The nanobody in this run covered a patch made mostly of beta strands, with a short helical turn and a loop at its edges. The patch belongs to a Rieske-like [2Fe-2S] domain-containing protein from Micrococcales. All structures here were predicted, and every verdict on binding came from computation on those models, not from experiment.

Target sequence: MTWTAVCRLEELQPERGVAALVGEAQVALFRLLDGTVLGIDHTDPFSGANVMARGIVGTKVVEGEEVPVVTSPMYKQVFDLRTGVCLTDGATMPDRGSLRPRPEEEGRHMDSGNETVTLKTWLVRVNGEAVEVKDART

Starting nanobody: QVQLQESGGGLVQAGGSLRLSCAASGSTFGISSMGWYRQAPGKQRELVAVINSLGTNYADSVKGRFTISRDNAKNTVYLQMDSLRPEDTAVYYCNALQKIDLIRLYWGQGTQVTVSS

A model of the two together, with the target as the first chain:
């Protein structure tokens, strides 16, 4: 696995996304207000559209911590920019399996759609004004 | 696909000059900027100069000594390096940014510049 340069840092404006091509993959890159650069897949997993770089960047409080997020422009799902985990409907991170409500409410619970929808994230670094990415998997 | 070919590197005495060239070929539509980066052993790659439709930009360490220029007819960018110092010793890489719908960044293979004291 090697670092691949994908754009110049000057292309990244605070809280604006840029789509870049990495081989056949499309990566959405975001520069946060603190200067951190994060990368996720550009493809929205719910719609299949290549739109995530046009998403709205913000923060969401999850279990008392501010988490950087992006909201997809298609169906408004909210994703954690660091982990790629979908946070839509204010669902709390990982403790989802603890207690279910009444059986009738479980019929409304999207169990078959409750599997965590996760966008692929990329390792990102800045090297000599180049923004570089690396696949987080081997 | 865009291919970048650098030339013009070599060995030069301190105070001397070199001119680097980088020719772009292939599918060159949408190239919005070209530039030069350098990397000395054990160091991070650093920007040297960039040229685009708005003008030029230089690293502070090379201002007044290096000049970037472009020949649009040849799809070629040049780096004139004057008053060379041993600290300028590095591999110099040509770089091109292509912006159509998606950004693609292309790099040359690099050319060695060695400045002897």

Residues are numbered sequentially along each chain, not by an antibody scheme. A script chose the mutations, and each step was compared with the working design, the best one up to that point.

## Step 1: I100F

With I100F, the binder was predicted to bind worse than the starting design. Its Ile100, in CDR3, had no steady contact with the target, and with phenylalanine there the complex could not be modelled with confidence. The contacts do not explain the loss, and isoleucine stayed.

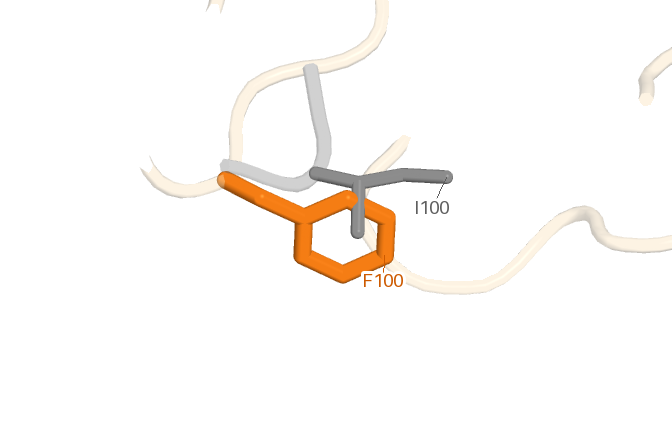
I100F, with no target residue near enough to draw; close-ups show old side chains in gray, new ones in orange and target residues in blue. These views use one predicted model apiece and draw its polar contacts as dashes; the text counts only contacts that most of the models share.

## Step 2: N95V

N95V was strongly unfavorable for predicted binding. The binder's Asn95, at the base of CDR3, had hydrogen-bonded to the target's Arg8, whereas the valine variant had no reliable placement. Valine is similar in size but has no polar group to offer an arginine, which probably accounts for the loss. Asn95 was retained.

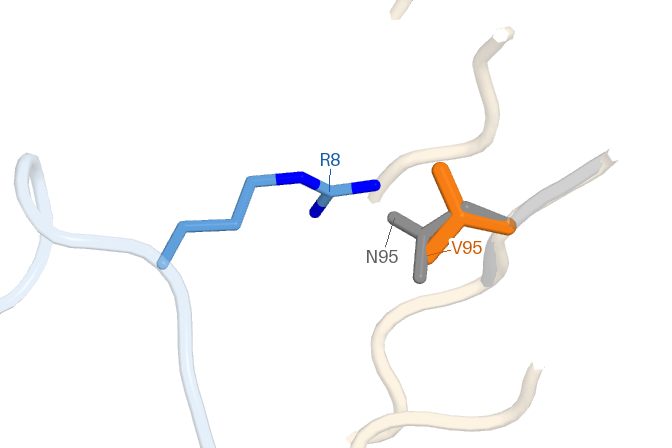
N95V laid onto the earlier design's pose, beside target Arg8.

## Step 3: K99N

K99N sharply weakened the modelled affinity. Lys99 in CDR3 had formed a salt bridge with the target's Glu11, and with asparagine the binding mode became uncertain. Being shorter and neutral, asparagine presumably could not stand in for a long, positive side chain facing that carboxylate. The lysine stayed.

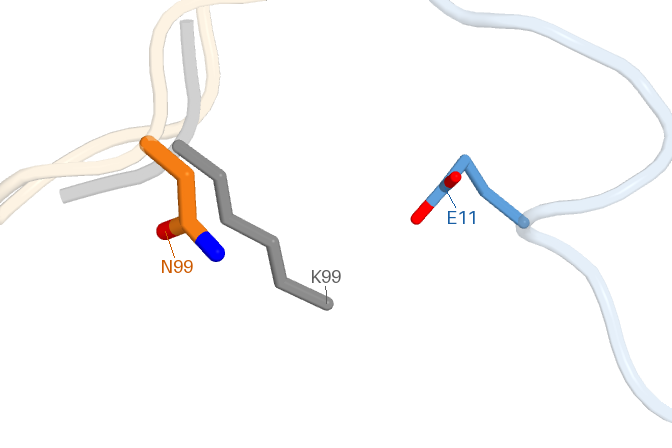
K99N laid onto the earlier design's pose, with target Glu11.

## Step 4: D101P

The computed outcome of D101P was a loss in binding. Asp101 in CDR3 made no consistent contact with the target, and the proline variant gave no trustworthy complex. Proline restricts the backbone and might have disturbed this version of the loop, though no contact shows that. The starting sequence remained the working design.

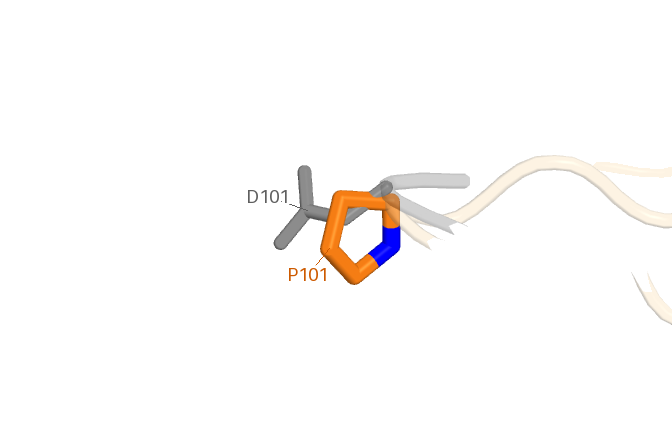
D101P, with no target residue close enough to be shown.

## Step 5: I100T/L105F

With I100T/L105F, the binder ranked far above the working design in predicted binding. In CDR3, Leu105 had rested against the target's Ala5 and Val6, and Phe105 extended that contact along the strand to Cys7 and Arg8. Thr100, like the isoleucine before it, had no lasting contact.

Elsewhere, the binder's Leu97 reached target Cys7. In the framework, Gln44 met target Asn127, and Leu47 formed a backbone-to-backbone hydrogen bond with target Gly128. A flat ring covering more of the strand is a plausible explanation, but the mutations came together, so neither can take the credit alone. Both were carried forward.

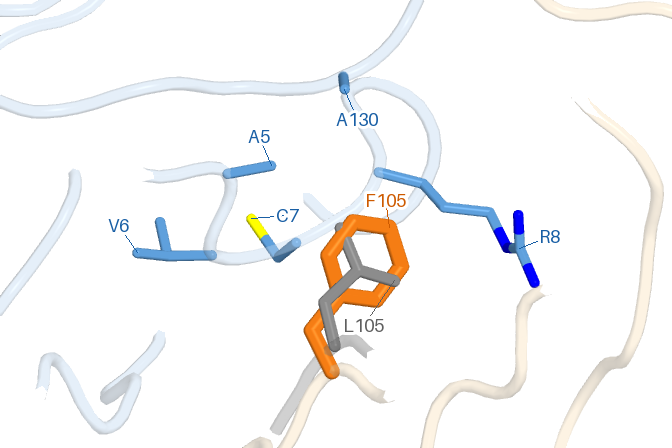
L105F with target Ala5, Val6, Cys7, Arg8 and Ala130.

## Step 6: F105W

After F105W, the binder was expected to bind far worse. Tryptophan kept the phenylalanine's contacts with target Ala5 through Arg8 and added Ala130. However, the framework lost both the Gln44 contact with target Asn127 and the Leu47 hydrogen bond to target Gly128. The larger ring may have nudged the nanobody away from that edge of the site. Phe105 stayed.

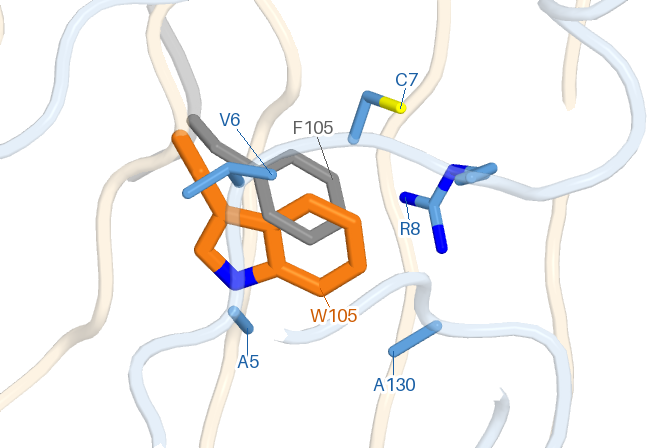
F105W beside target Ala5 through Arg8 and Ala130.

## Step 7: S33D

S33D was highly unfavorable for modelled binding. Ser33 in CDR1 had hydrogen-bonded to the target's Arg8, and the aspartate variant could not be placed convincingly. An acid might seem a natural partner for arginine, but the target's Glu10 and Glu11 also lie nearby. Their repulsion, or too little room for anything beyond serine, could explain the result. Serine was kept.

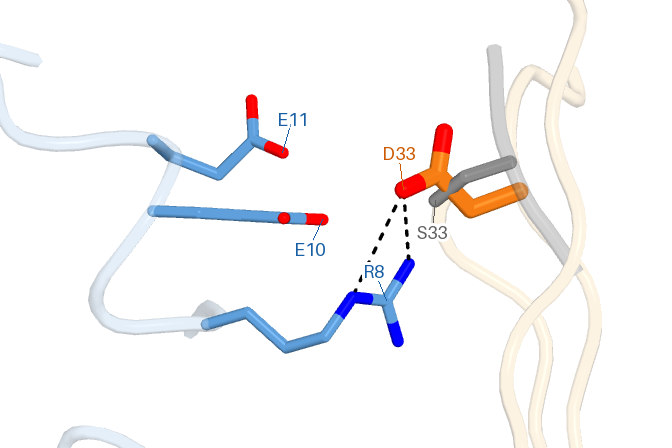
S33D with target Arg8, Glu10 and Glu11.

## Step 8: N52R

N52R improved the predicted affinity. Asn52 in CDR2 had only grazed the target's Glu10, whereas arginine formed a salt bridge with it. The added length and positive charge seem to have suited this acidic helical turn. The gain came even though the binder's Leu47 lost its backbone hydrogen bond to target Gly128, and Arg52 joined the working design.

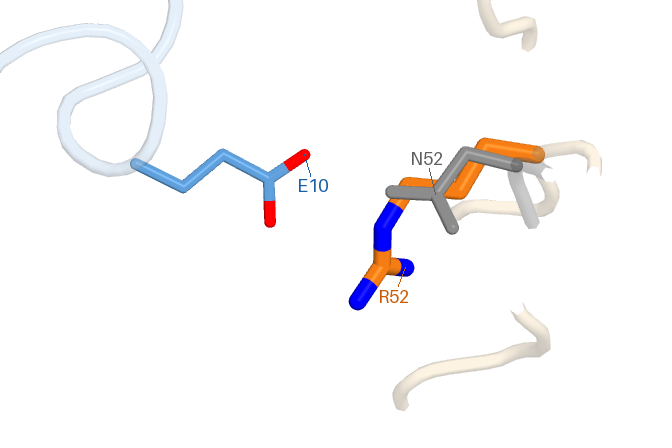
N52R next to target Glu10.

## Step 9: L102Y

For L102Y, the modelled outcome was a loss in engagement of the target. Leu102 in CDR3 had leaned on the target's Ala19 and Gln26. Tyrosine kept those contacts, added Leu21 and His42, and hydrogen-bonded to Gln26. The contacts therefore do not explain the drop, and they show that touching more of a target need not make a better design. Leucine stayed.

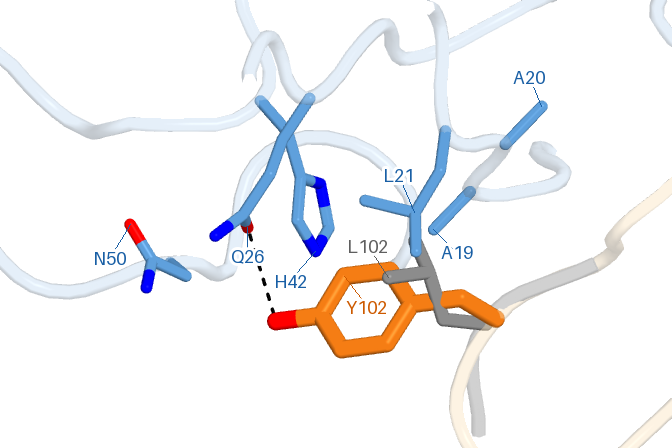
L102Y among target Ala19, Ala20, Leu21, Gln26, His42 and Asn50.

## Step 10: S33W/V50Y

S33W/V50Y put the binder far below the working design in computed binding. Both original residues had met the target's Arg8, Ser33 through a hydrogen bond and Val50, in CDR2, through nonpolar contact. The double mutant had no dependable pose. Two large rings may have crowded the arginine, though their separate effects are unknown. Neither was kept.

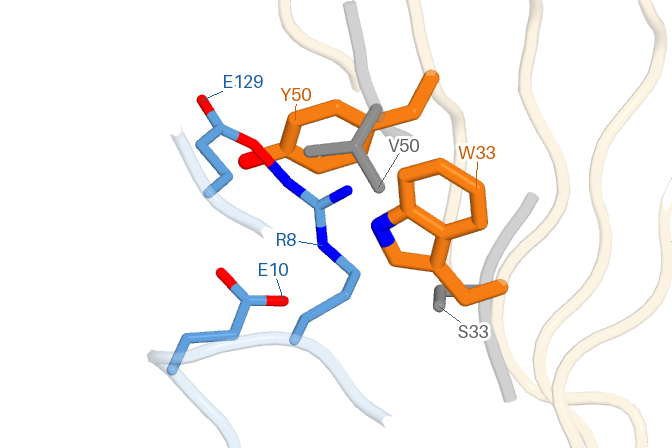
S33W and V50Y with target Arg8, Glu10 and Glu129.

## Step 11: N95R

As for N95R, the binder ended up with far worse predicted binding. In place of Asn95 and its hydrogen bond to target Arg8 came a long, positive side chain, and the model no longer settled on a clear complex. Like valine, arginine lacks a side-chain acceptor for that bond, and it probably added charge repulsion and bulk as well. Asn95 remained.

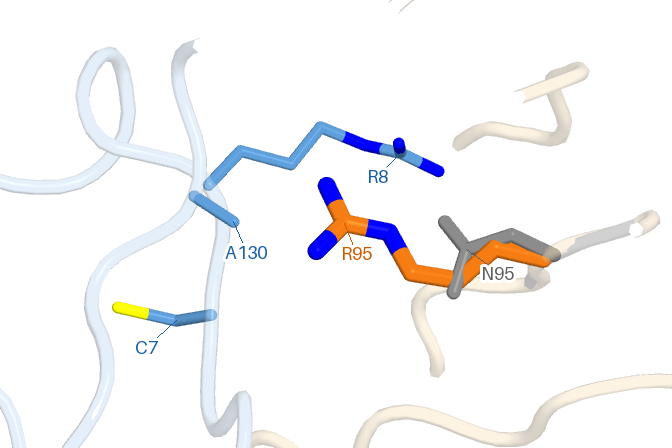
N95R laid onto the earlier design's pose, near target Cys7, Arg8 and Ala130.

## Step 12: S33L/L102T

S33L/L102T was very unfavorable for expected binding. Leucine removed the Ser33 hydroxyl facing target Arg8, while threonine shortened the side chain that had rested on target Ala19 and Gln26. No credible pose emerged. Either change could have been responsible, so this says little about threonine at 102 by itself. Both mutations were dropped.

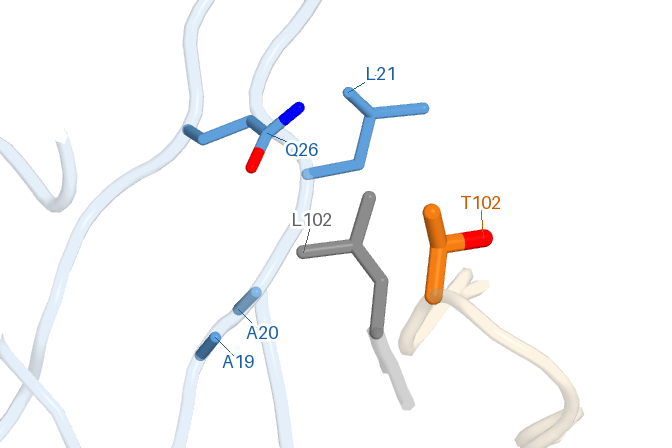
L102T laid onto the earlier design's pose, with target Ala19, Ala20, Leu21 and Gln26.

## Step 13: F105R

F105R greatly weakened the computed affinity. Phe105 had covered the target strand from Ala5 to Arg8, and the arginine variant's position on the target was uncertain. A flexible, charged side chain is probably a poor match for a largely nonpolar stretch ending in another arginine. Phenylalanine was retained.

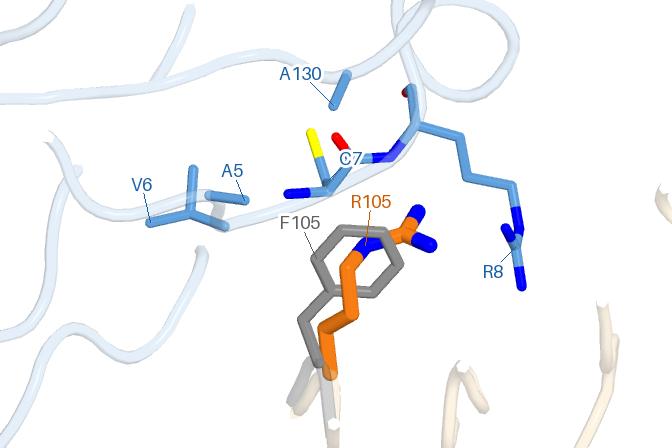
F105R laid onto the earlier design's pose, beside target Ala5 through Arg8 and Ala130.

## Step 14: D101P

The predicted outcome of D101P, now made alongside Thr100, Phe105 and Arg52, was an improvement in binding. Both aspartate and proline only brushed the target's Ala19, but the binder's Leu47 regained its backbone hydrogen bond to target Gly128.

The same mutation had done worse in step 4, so its effect depended on the rest of the sequence. Proline may have steadied a useful shape in the altered CDR3, although the local contacts cannot confirm that. Pro101 was carried forward.

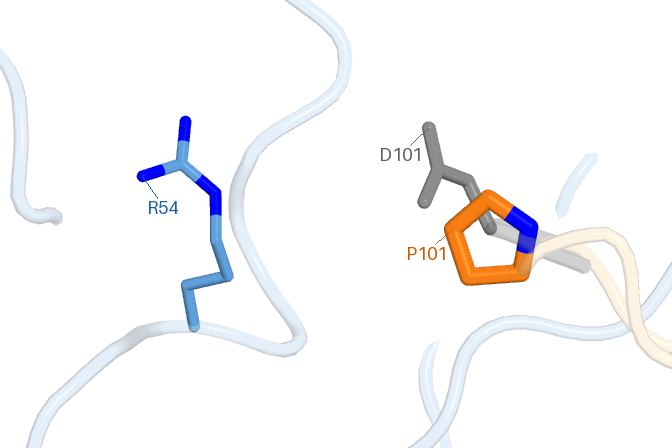
D101P with target Arg54.

## Step 15: S33M

With S33M, the binder fell far below the working design in modelled binding. Ser33 had hydrogen-bonded to target Arg8 through both its backbone and its side chain, and methionine left the pose unresolved. Every replacement tried here, alone or in a pair, was larger than serine and lacked its hydroxyl. That suggests a tight spot suited to a small polar residue, and Ser33 stayed.

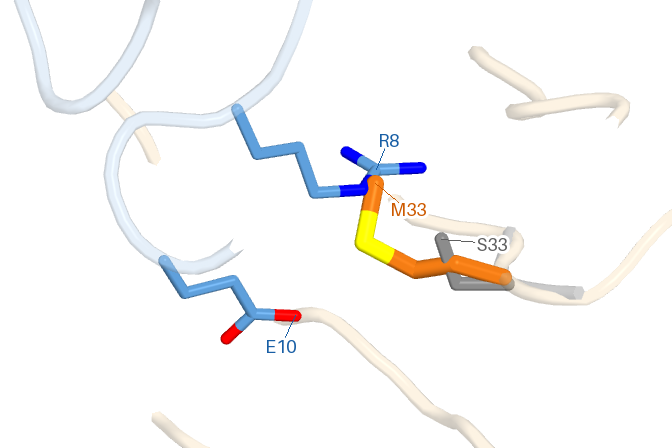
S33M near target Arg8 and Glu10.

## What the target wants from a binder

The best design overall came from step 14 and carried N52R/I100T/D101P/L105F. Its predicted binding was far better than that of the start, and its interface was modelled with confidence.

Final nanobody: QVQLQESGGGLVQAGGSLRLSCAASGSTFGISSMGWYRQAPGKQRELVAVIRSLGTNYADSVKGRFTISRDNAKNTVYLQMDSLRPEDTAVYYCNALQKTPLIRFYWGQGTQVTVSS

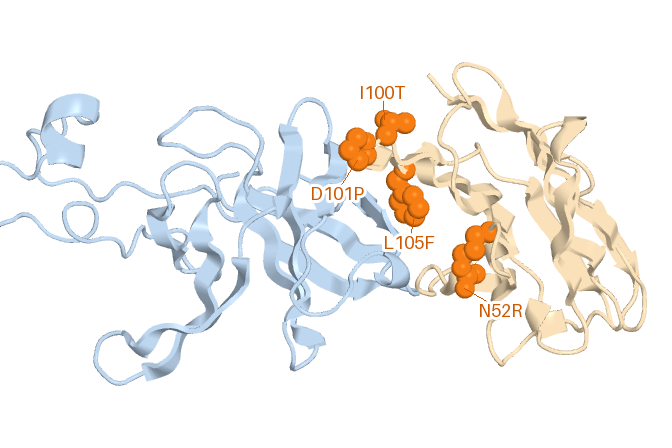
The final complex, with the target in pale blue, the binder in pale orange and side chains that differ from the start as orange spheres.

The predictions favor a close-fitting, neutral setting for the target's Arg8. The binder's Ser33, Tyr37 and Asn95 hydrogen-bonded to it, while Val50, Leu97 and Phe105 lay against it. For the acidic residues they favor long, positive partners: binder Lys99 for target Glu11, and Arg52 for Glu10. Framework Arg45 also paired with target Glu132, though it was never varied.

Along the target's strands, the models favor hydrophobic side chains of the right size, with phenylalanine at binder position 105 over Ala5 through Arg8, and leucine at 102 beside Ala19 through Leu21 and Gln26. The binder's Ile103, also never varied, added nonpolar contacts and backbone hydrogen bonds to target Ala19 and Leu21. Proline at binder position 101 was favored only once the other mutations were present.

On the binder, the predictions argue against enlarging Ser33, giving up the Asn95 amide or the Lys99 charge, and placing arginine at 95 or 105, close to the target's own Arg8. They also disfavor tyrosine at 102 and tryptophan at 105, where bigger side chains reached more of the target yet lowered the expected binding.